# Editing a minibinder against a low molecular weight phosphatase family protein

The target is a low molecular weight phosphatase family protein from Candidatus Aenigmatarchaeota archaeon.

Target sequence: MKKKTILFVCRGNRFRSRIAEEIFNKNAPKDFVARSAGIQYQRYNDRATPIVLRELDIKMNMRKPQKVTKQMLDKASRIIVFPGVSISKNADFWSVKDCHAGDISCIRKGRKQIEKHVKKLLTEIKP

Starting minibinder sequence: LTEDEYYQIGAMIAGYLYEKGLSEEALAVVKLKNLEEIKEALKKFLELLKEKGVTFQEVYDEYFQ

Co-folded model of the target and the binder:
Amino acid sequence: MKKKTILFVCRGNRFRSRIAEEIFNKNAPKDFVARSAGIQYQRYNDRATPIVLRELDIKMNMRKPQKVTKQMLDKASRIIVFPGVSISKNADFWSVKDCHAGDISCIRKGRKQIEKHVKKLLTEIKP
Amino acid sequence: LTEDEYYQIGAMIAGYLYEKGLSEEALAVVKLKNLEEIKEALKKFLELLKEKGVTFQEVYDEYFQ
């Protein structure tokens, strides 16, 4: 069965797009999968990201952030971007601001916004 | 261990400490500013795991595929 890919793209793939990916995949229908990337190269995850995901009982896979590729953009069935991202493909926009590294209060607030967006997205795609 | 690997392990340490109810310790790891501080946090983390009877590899395997 071929899965439809939802691609989340933020600046660095350290927090926003990664949180969206994890929340989506926890609840996704079996014909959908989320992936995430950033438009800038980053070497490691924000250290607050695993904490705010653990608050949702999600044990984050600690893979490194990744930079978005043309292949990822072409393969995605749906692309969602955050502030600071411009890509050449049509995309939906989620207005969740970036946070300074380790600012867990800001990151937790962003996670709560992302939870709402993902919940709405899941209701739109479930049969 | 490379510098990138230390930073990735730092994120794992924060997540693990938070899961075990050590929220203040986890937040302290979030606030670390440089590689030397992260190396010290790893040293303390290894001591904690030894006290709990948990291997570093067991924790690593939970968080890294």
């Amino acid at each position: 069965m071929k899965k439809k890919t939802i691609l989340f793209v933020c600046r660095g793939n350290r927090f926003r797009s990664r949180i969206a990916e994890e929340i989506f995949n926890k609840n996704a229908p079996k014909d959908f999968v989320a992936r995430s990337a950033g438009i800038q190269y980053q070497r490691y995850n924000d250290r607050a990201t695993p904490i705010v995901l653990r608050e949702l009982d999600i044990k984050m896979n600690m893979r490194k952030p990744q930079k978005v590729t043309k292949q990822m953009l072409d393969k995605a069935s749906r692309i969602i971007v955050f502030p600071g991202v411009s890509i050449s493909k049509n995309a939906d926009f989620w207005s969740v601001k970036d946070c300074h590294a380790g600012d867990i209060s800001c990151i937790r607030k962003g996670r709560k916004q992302i939870e709402k967006h993902v919940k709405k997205l899941l209701t739109e795609i479930k049969p | 261990l490379t510098e990138d690997e230390y930073y990735q392990i730092g994120a794992m340490i924060a997540g693990y400490l938070y899961e075990k109810g050590l929220s203040e310790e986890a937040l302290a790891v979030v606030k670390l500013k440089n590689l030397e501080e992260i190396k010290e946090a790893l040293k303390k983390f290894l001591e904690l795991l030894k006290e709990k009877g948990v291997t570093f590899q067991e924790v690593y395997d939970e968080y890294f595929q």

All structures and binding effects here are computed predictions, so experiments could give different answers.

## D4A

The first variant replaces Asp4 in binder helix 1 with alanine, and the predicted effect is positive. Asp4 rests against target Arg43 and forms a salt bridge with it, whereas alanine keeps the contact without the charge pair. Binder Gln8 also loses touch with target Lys64, and binder Tyr18 loses its hydrogen bond to target Glu55. These losses do not explain the improvement. The variant becomes the parent sequence, the best design so far, on which the next edit is made and judged.

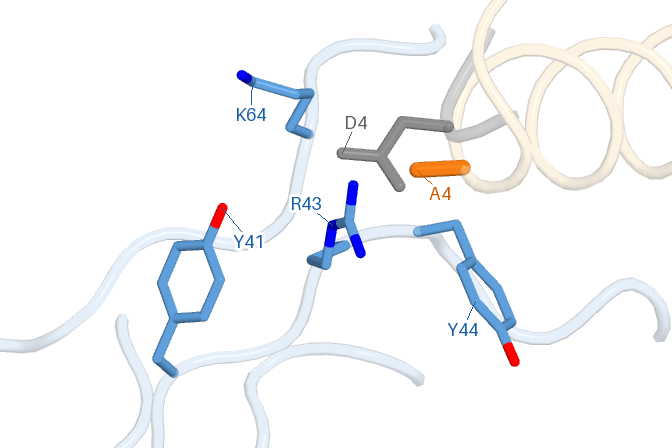
D4A near target Arg43, Tyr44 and Lys64, with the old side chain in gray, the new one in orange and target residues in blue. Dashes in these pictures mark polar contacts in a single prediction; the text counts only contacts that most of the models share.

## G15A

Adding a methyl group at binder position 15, in helix 1, has a neutral predicted effect. Glycine only grazes target Pro50, while alanine sits against its ring. The added nonpolar contact brings no clear benefit, and the parent sequence keeps Gly15.

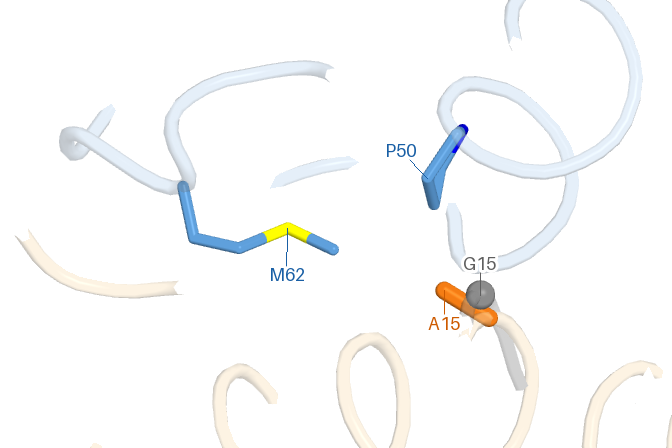
G15A beside target Pro50 and Met62.

## F64I

F64I puts isoleucine in the binder's C-terminal loop, with essentially no predicted effect. Phe64 lies against target Met62, which the shorter isoleucine hardly reaches. Close contact from this ring therefore seems dispensable. The edit is not kept.

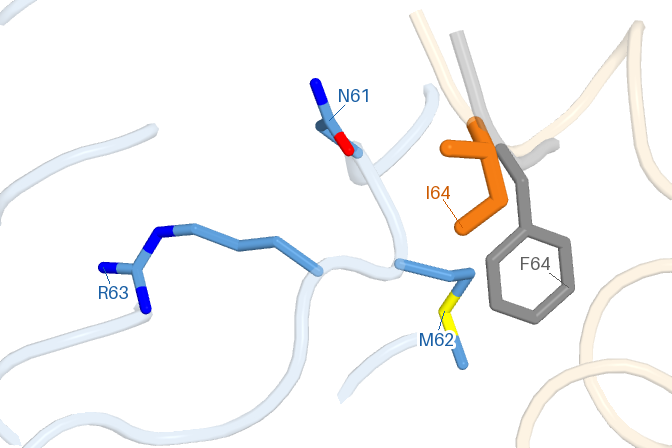
F64I with target Asn61, Met62 and Arg63.

## Y7I

When isoleucine replaces Tyr7 in binder helix 1, the predicted effect is strongly negative. In the parent sequence, Tyr7 leans against target Tyr44. The variant cannot be placed reliably on the target, so its contacts are unknown. A short, branched side chain may be unable to reproduce the broad contact between two aromatic residues. Tyr7 stays.

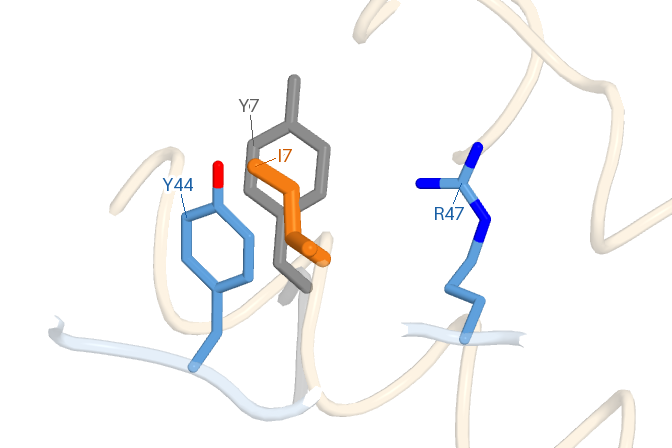
Y7I near target Tyr44 and Arg47.

## G10A

The predicted effect of G10A, also in binder helix 1, is positive. Alanine turns a marginal contact with target Arg47 into a fuller one. Elsewhere, binder Glu19 loses its salt bridge to target Arg54, and target Arg47 loses both a hydrogen bond to the backbone of binder Val30 and contact with binder Ile38. The new packing, or alanine's greater preference for a helix, may outweigh these losses. G10A joins D4A in the parent sequence.

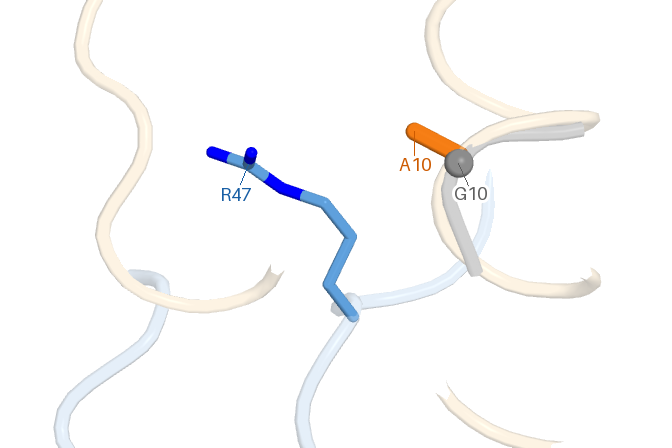
G10A beside target Arg47.

## E19Q

E19Q removes a negative charge from binder helix 1, and its predicted effect is neutral. Glu19 touches target Arg54 but has no salt bridge in the current parent sequence. Glutamine keeps that contact and adds a hydrogen bond, while binder Tyr18 regains its hydrogen bond to target Glu55. Such bonds may gain little because they replace bonds to water. Glu19 is retained.

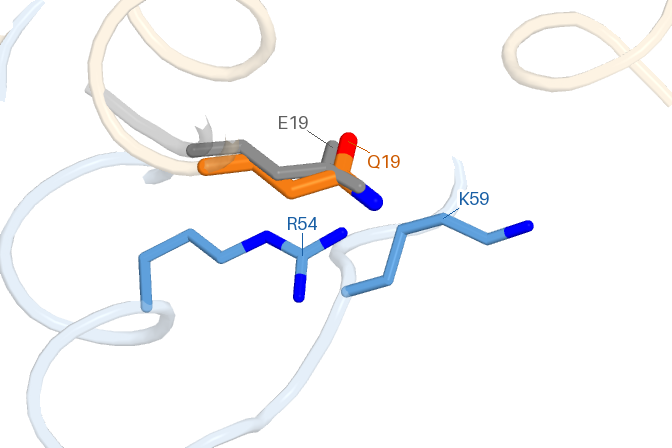
E19Q with target Arg54 and Lys59.

## A11V

Enlarging Ala11 of binder helix 1 to valine has a positive predicted effect. Alanine contacts only Arg47 on the target, whereas valine also reaches Asn45, Pro50 and Met62. Its branched, nonpolar side chain appears to fill space that alanine leaves empty.

Some earlier interactions return as well: binder Gln8 meets target Lys64, binder Glu19 forms its salt bridge with target Arg54, and the backbone of binder Val30 bonds to target Arg47. Binder Ala14 loses contact with target Ile51. A11V is carried forward.

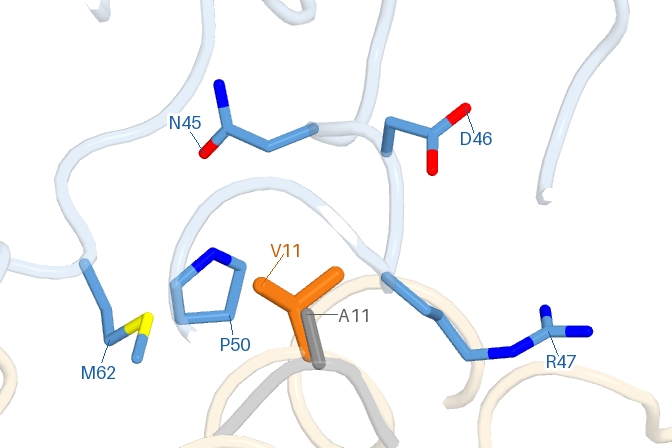
A11V among target Asn45, Arg47, Pro50 and Met62.

## M12Y

For M12Y in binder helix 1, the predicted effect is strongly negative. Met12 nestles against target Met62, and with tyrosine in its place the modelled complex becomes uncertain. Methionine is flexible and can adapt to its neighbors, so a rigid ring with a polar tip plausibly fits this space poorly. The parent sequence keeps Met12.

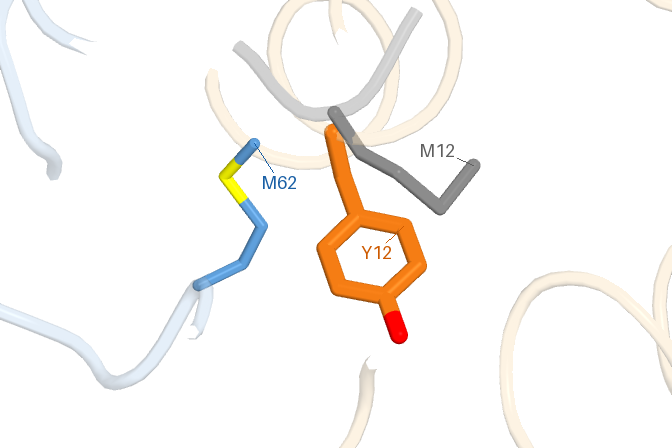
M12Y laid onto the pose of the parent sequence, beside target Met62.

## V30P

This variant introduces proline at position 30 in binder helix 2, with a large negative predicted effect. Val30 contacts target Arg47, Ala48 and Gly102, and its backbone forms a hydrogen bond to that arginine. No dependable binding arrangement emerges for the variant. Proline lacks an amide hydrogen and restricts the backbone, so it may distort the helix just where the main chain meets the target. The edit is discarded.

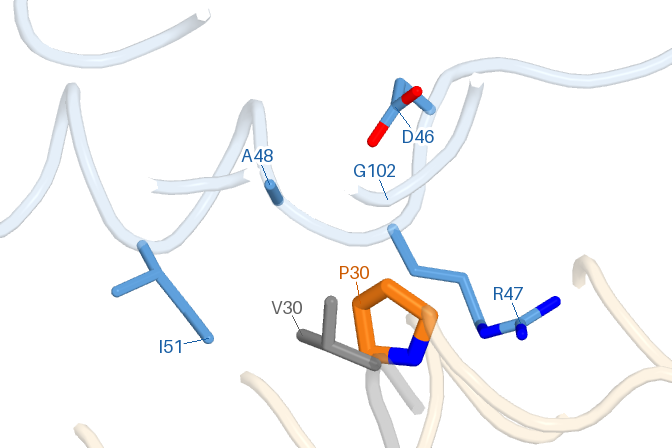
V30P overlaid on the pose of the parent sequence, with target Arg47, Ala48, Ile51 and Gly102.

## Q8W

Exchanging Gln8 in binder helix 1 for tryptophan has no clear predicted effect. Glutamine touches target Tyr44 and Lys64, and forms hydrogen bonds to the side chain of target Asn45 and the backbones of target Asn45 and Met62. Tryptophan gives up these bonds but spreads across target Tyr44, Met62, Arg63 and Lys64, while binder Ile38 regains contact with target Arg47. Broader packing seems to compensate for the lost polar interactions. Gln8 remains.

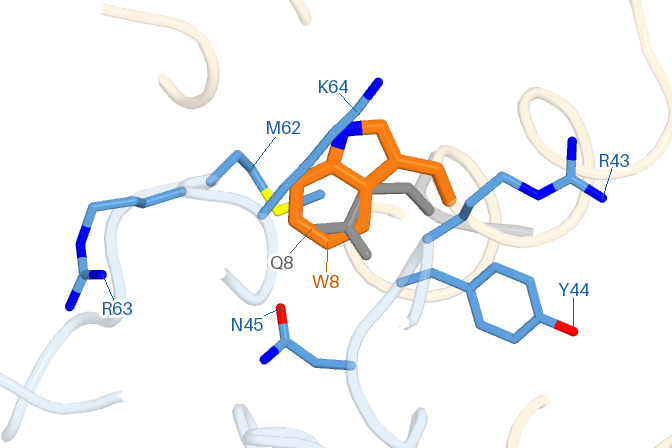
Q8W with target Tyr44, Asn45, Met62, Arg63 and Lys64.

## L32R

L32R places arginine in the loop after binder helix 2, and the predicted effect is negative. Both residues form a backbone hydrogen bond to target Arg47. Binder Ile38 gains contact with that arginine, but binder Gln8 loses its bond to the side chain of target Asn45 and its contact with target Lys64. The cost may come from those losses or from bringing another positive charge near target Arg47. Leu32 stays.

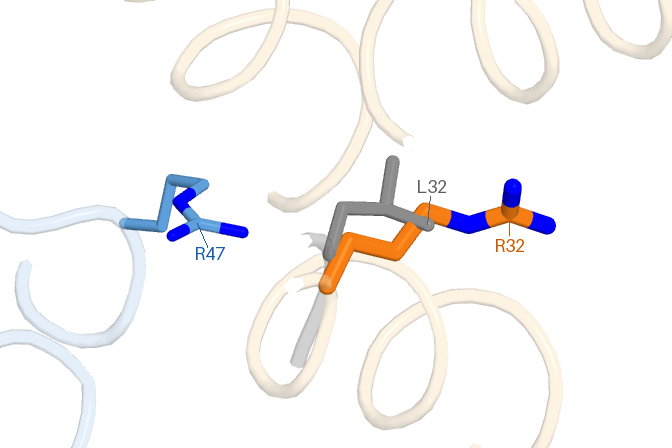
L32R near target Arg47.

## A26G

Removing the methyl group of Ala26 in binder helix 2 has a strongly negative predicted effect. Alanine only brushes target Ile51, yet the glycine variant has no trustworthy placement on the target. So slight a contact hardly explains the result. Glycine may instead loosen the helix that presents binder Val29 and Val30 to target Arg47. The parent sequence is unchanged.

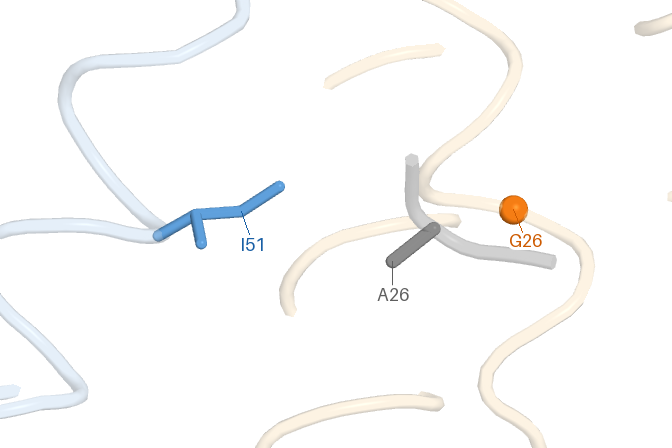
A26G laid onto the pose of the parent sequence, near target Ile51.

## Y63L

With leucine replacing Tyr63 in binder helix 4, the predicted effect is negative. Tyr63 lies against target Lys59 and Met62 and forms a backbone-to-backbone hydrogen bond with the latter. Leucine keeps only the packing against Met62.

Binder Val11 also loses contact with target Met62, binder Glu62 no longer rests against target Lys59, and binder Val30 loses its backbone bond to target Arg47. The aromatic side chain may help seat the binder as a whole, and it is retained.

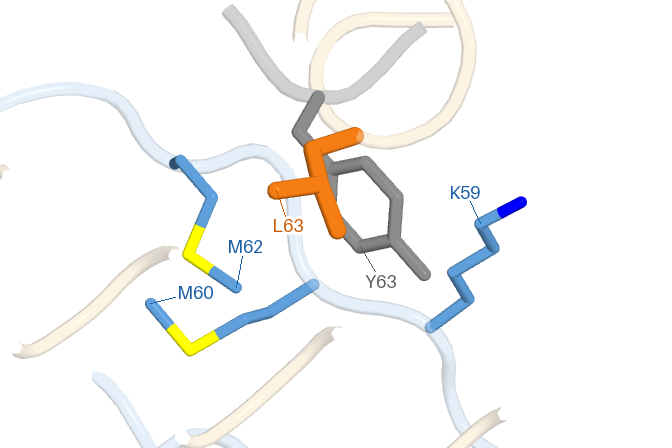
Y63L with target Lys59, Met60 and Met62.

## F64L

Leucine at position 64 in the binder's terminal loop has a neutral predicted effect. It preserves the contact with target Met62 and adds a hydrogen bond from its backbone to target Asn61. Together with F64I, this suggests that the position tolerates different hydrophobic shapes. The parent sequence keeps Phe64.

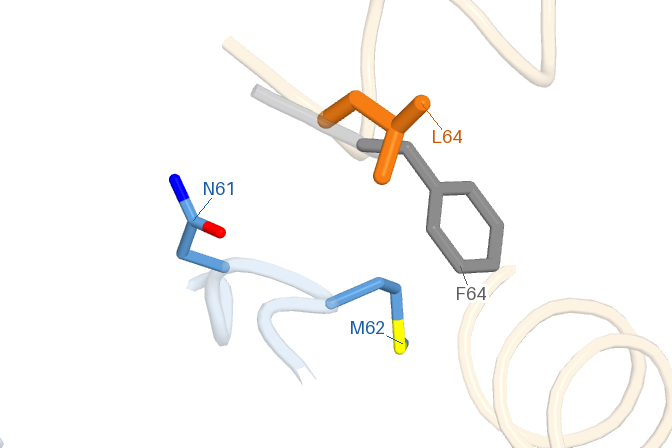
F64L beside target Asn61 and Met62.

## A4V

A4V enlarges position 4 in binder helix 1, and the predicted effect is negative. Valine contacts target Arg43 as alanine does. One helical turn away, however, binder Gln8 trades its hydrogen bonds with target Asn45 and Met62 for a bond to the backbone of target Arg43. Since alanine outperforms both aspartate and valine, a small residue that favors a helix seems to suit this position. Ala4 stays.

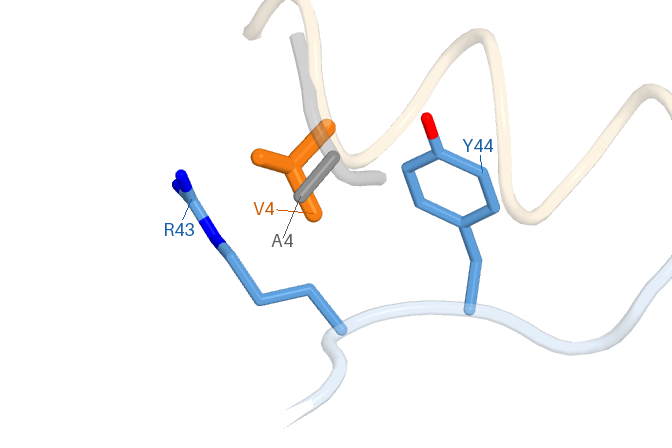
A4V near target Arg43 and Tyr44.

## G15A with Ala10 and Val11

G15A is now made in a binder helix 1 that carries Ala10 and Val11, and its predicted effect is positive. As before, alanine settles against target Pro50, which glycine scarcely reaches. The backbone of binder Gln65 gains a hydrogen bond to target Asn61, while packing is lost between binder Tyr18 and target Glu55 and between binder Glu19 and target Arg54.

The same edit was neutral earlier, so its value depends on context. Binder Val11, one turn away, also touches target Pro50 and may form a continuous surface with Ala15, although no variant separates its influence from that of Ala10. G15A enters the parent sequence.

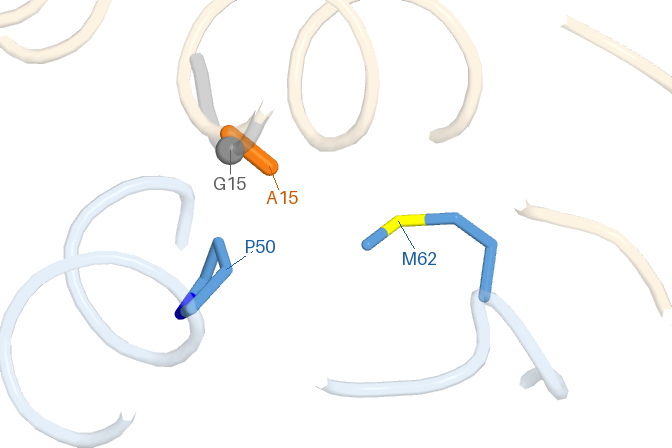
G15A with target Pro50 and Met62.

## V11W

Tryptophan in place of Val11 in binder helix 1 gives a strongly negative predicted effect. Valine fits among target Asn45, Arg47, Pro50 and Met62, but the variant's position on the target is unresolved. A space that accommodates the step from alanine to valine is probably too small for an indole ring. The edit is dropped.

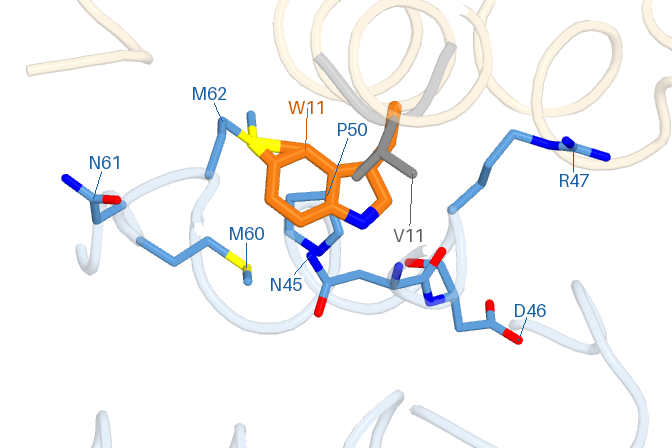
V11W among target Asn45, Arg47, Pro50, Met60 and Met62.

## V11D

The predicted effect of aspartate at the same binder position is strongly negative too. The modelled complex is too uncertain to show what replaces valine's contacts. Aspartate is close to valine in size, which points to chemistry as the cause: burying a carboxylate likely costs more in lost hydration than nearby target Arg47 can repay. Val11 stays.

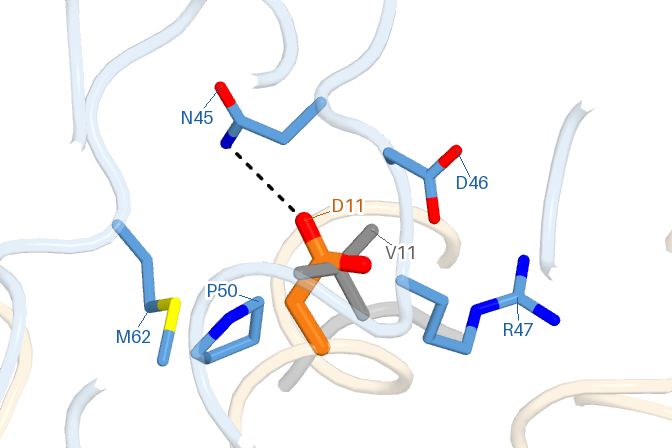
V11D among target Asn45, Asp46, Arg47, Pro50 and Met62.

## D4A, G10A, A11V and G15A together

The best design carries these four edits, all in helix 1. Relative to the starting design, their combined predicted effect is strongly positive, and the interface is modelled with confidence.

Final sequence: LTEAEYYQIAVMIAAYLYEKGLSEEALAVVKLKNLEEIKEALKKFLELLKEKGVTFQEVYDEYFQ

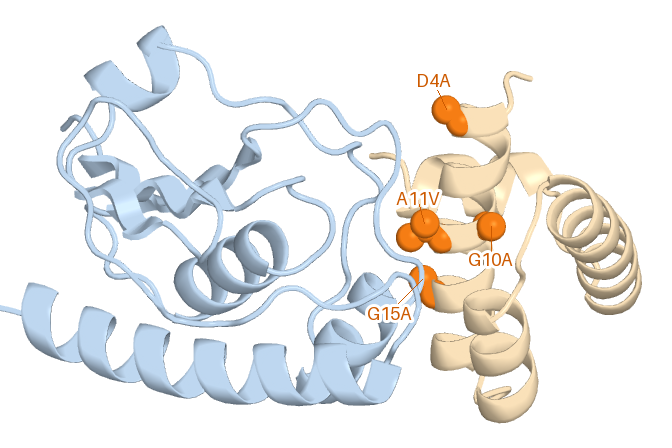
The final complex, with the target in pale blue, the binder in pale orange and the side chains that differ from the start as orange spheres.

## What this target wants from a binder

The predictions favor compact, nonpolar side chains at key points along binder helix 1: alanine at positions 4 and 10, valine at 11 among target Asn45, Arg47, Pro50 and Met62, and, with those in place, alanine at 15 against target Pro50. Around them, they favor keeping binder Tyr7 against target Tyr44, flexible Met12 against target Met62, and aromatic Tyr63 along target Lys59 and Met62.

The backbones of binder Val29, Val30 and Leu32 hold target Arg47, and the predictions argue against glycine at 26, proline at 30 or arginine at 32 in this region. They also disfavor a bulky or acidic residue at binder position 11, valine at 4, tyrosine at 12, and the aliphatic replacements tried at 7 and 63. Binder positions 8, 19 and 64 appear more tolerant, and the extra hydrogen bonds at the last two bring no predicted gain in binding.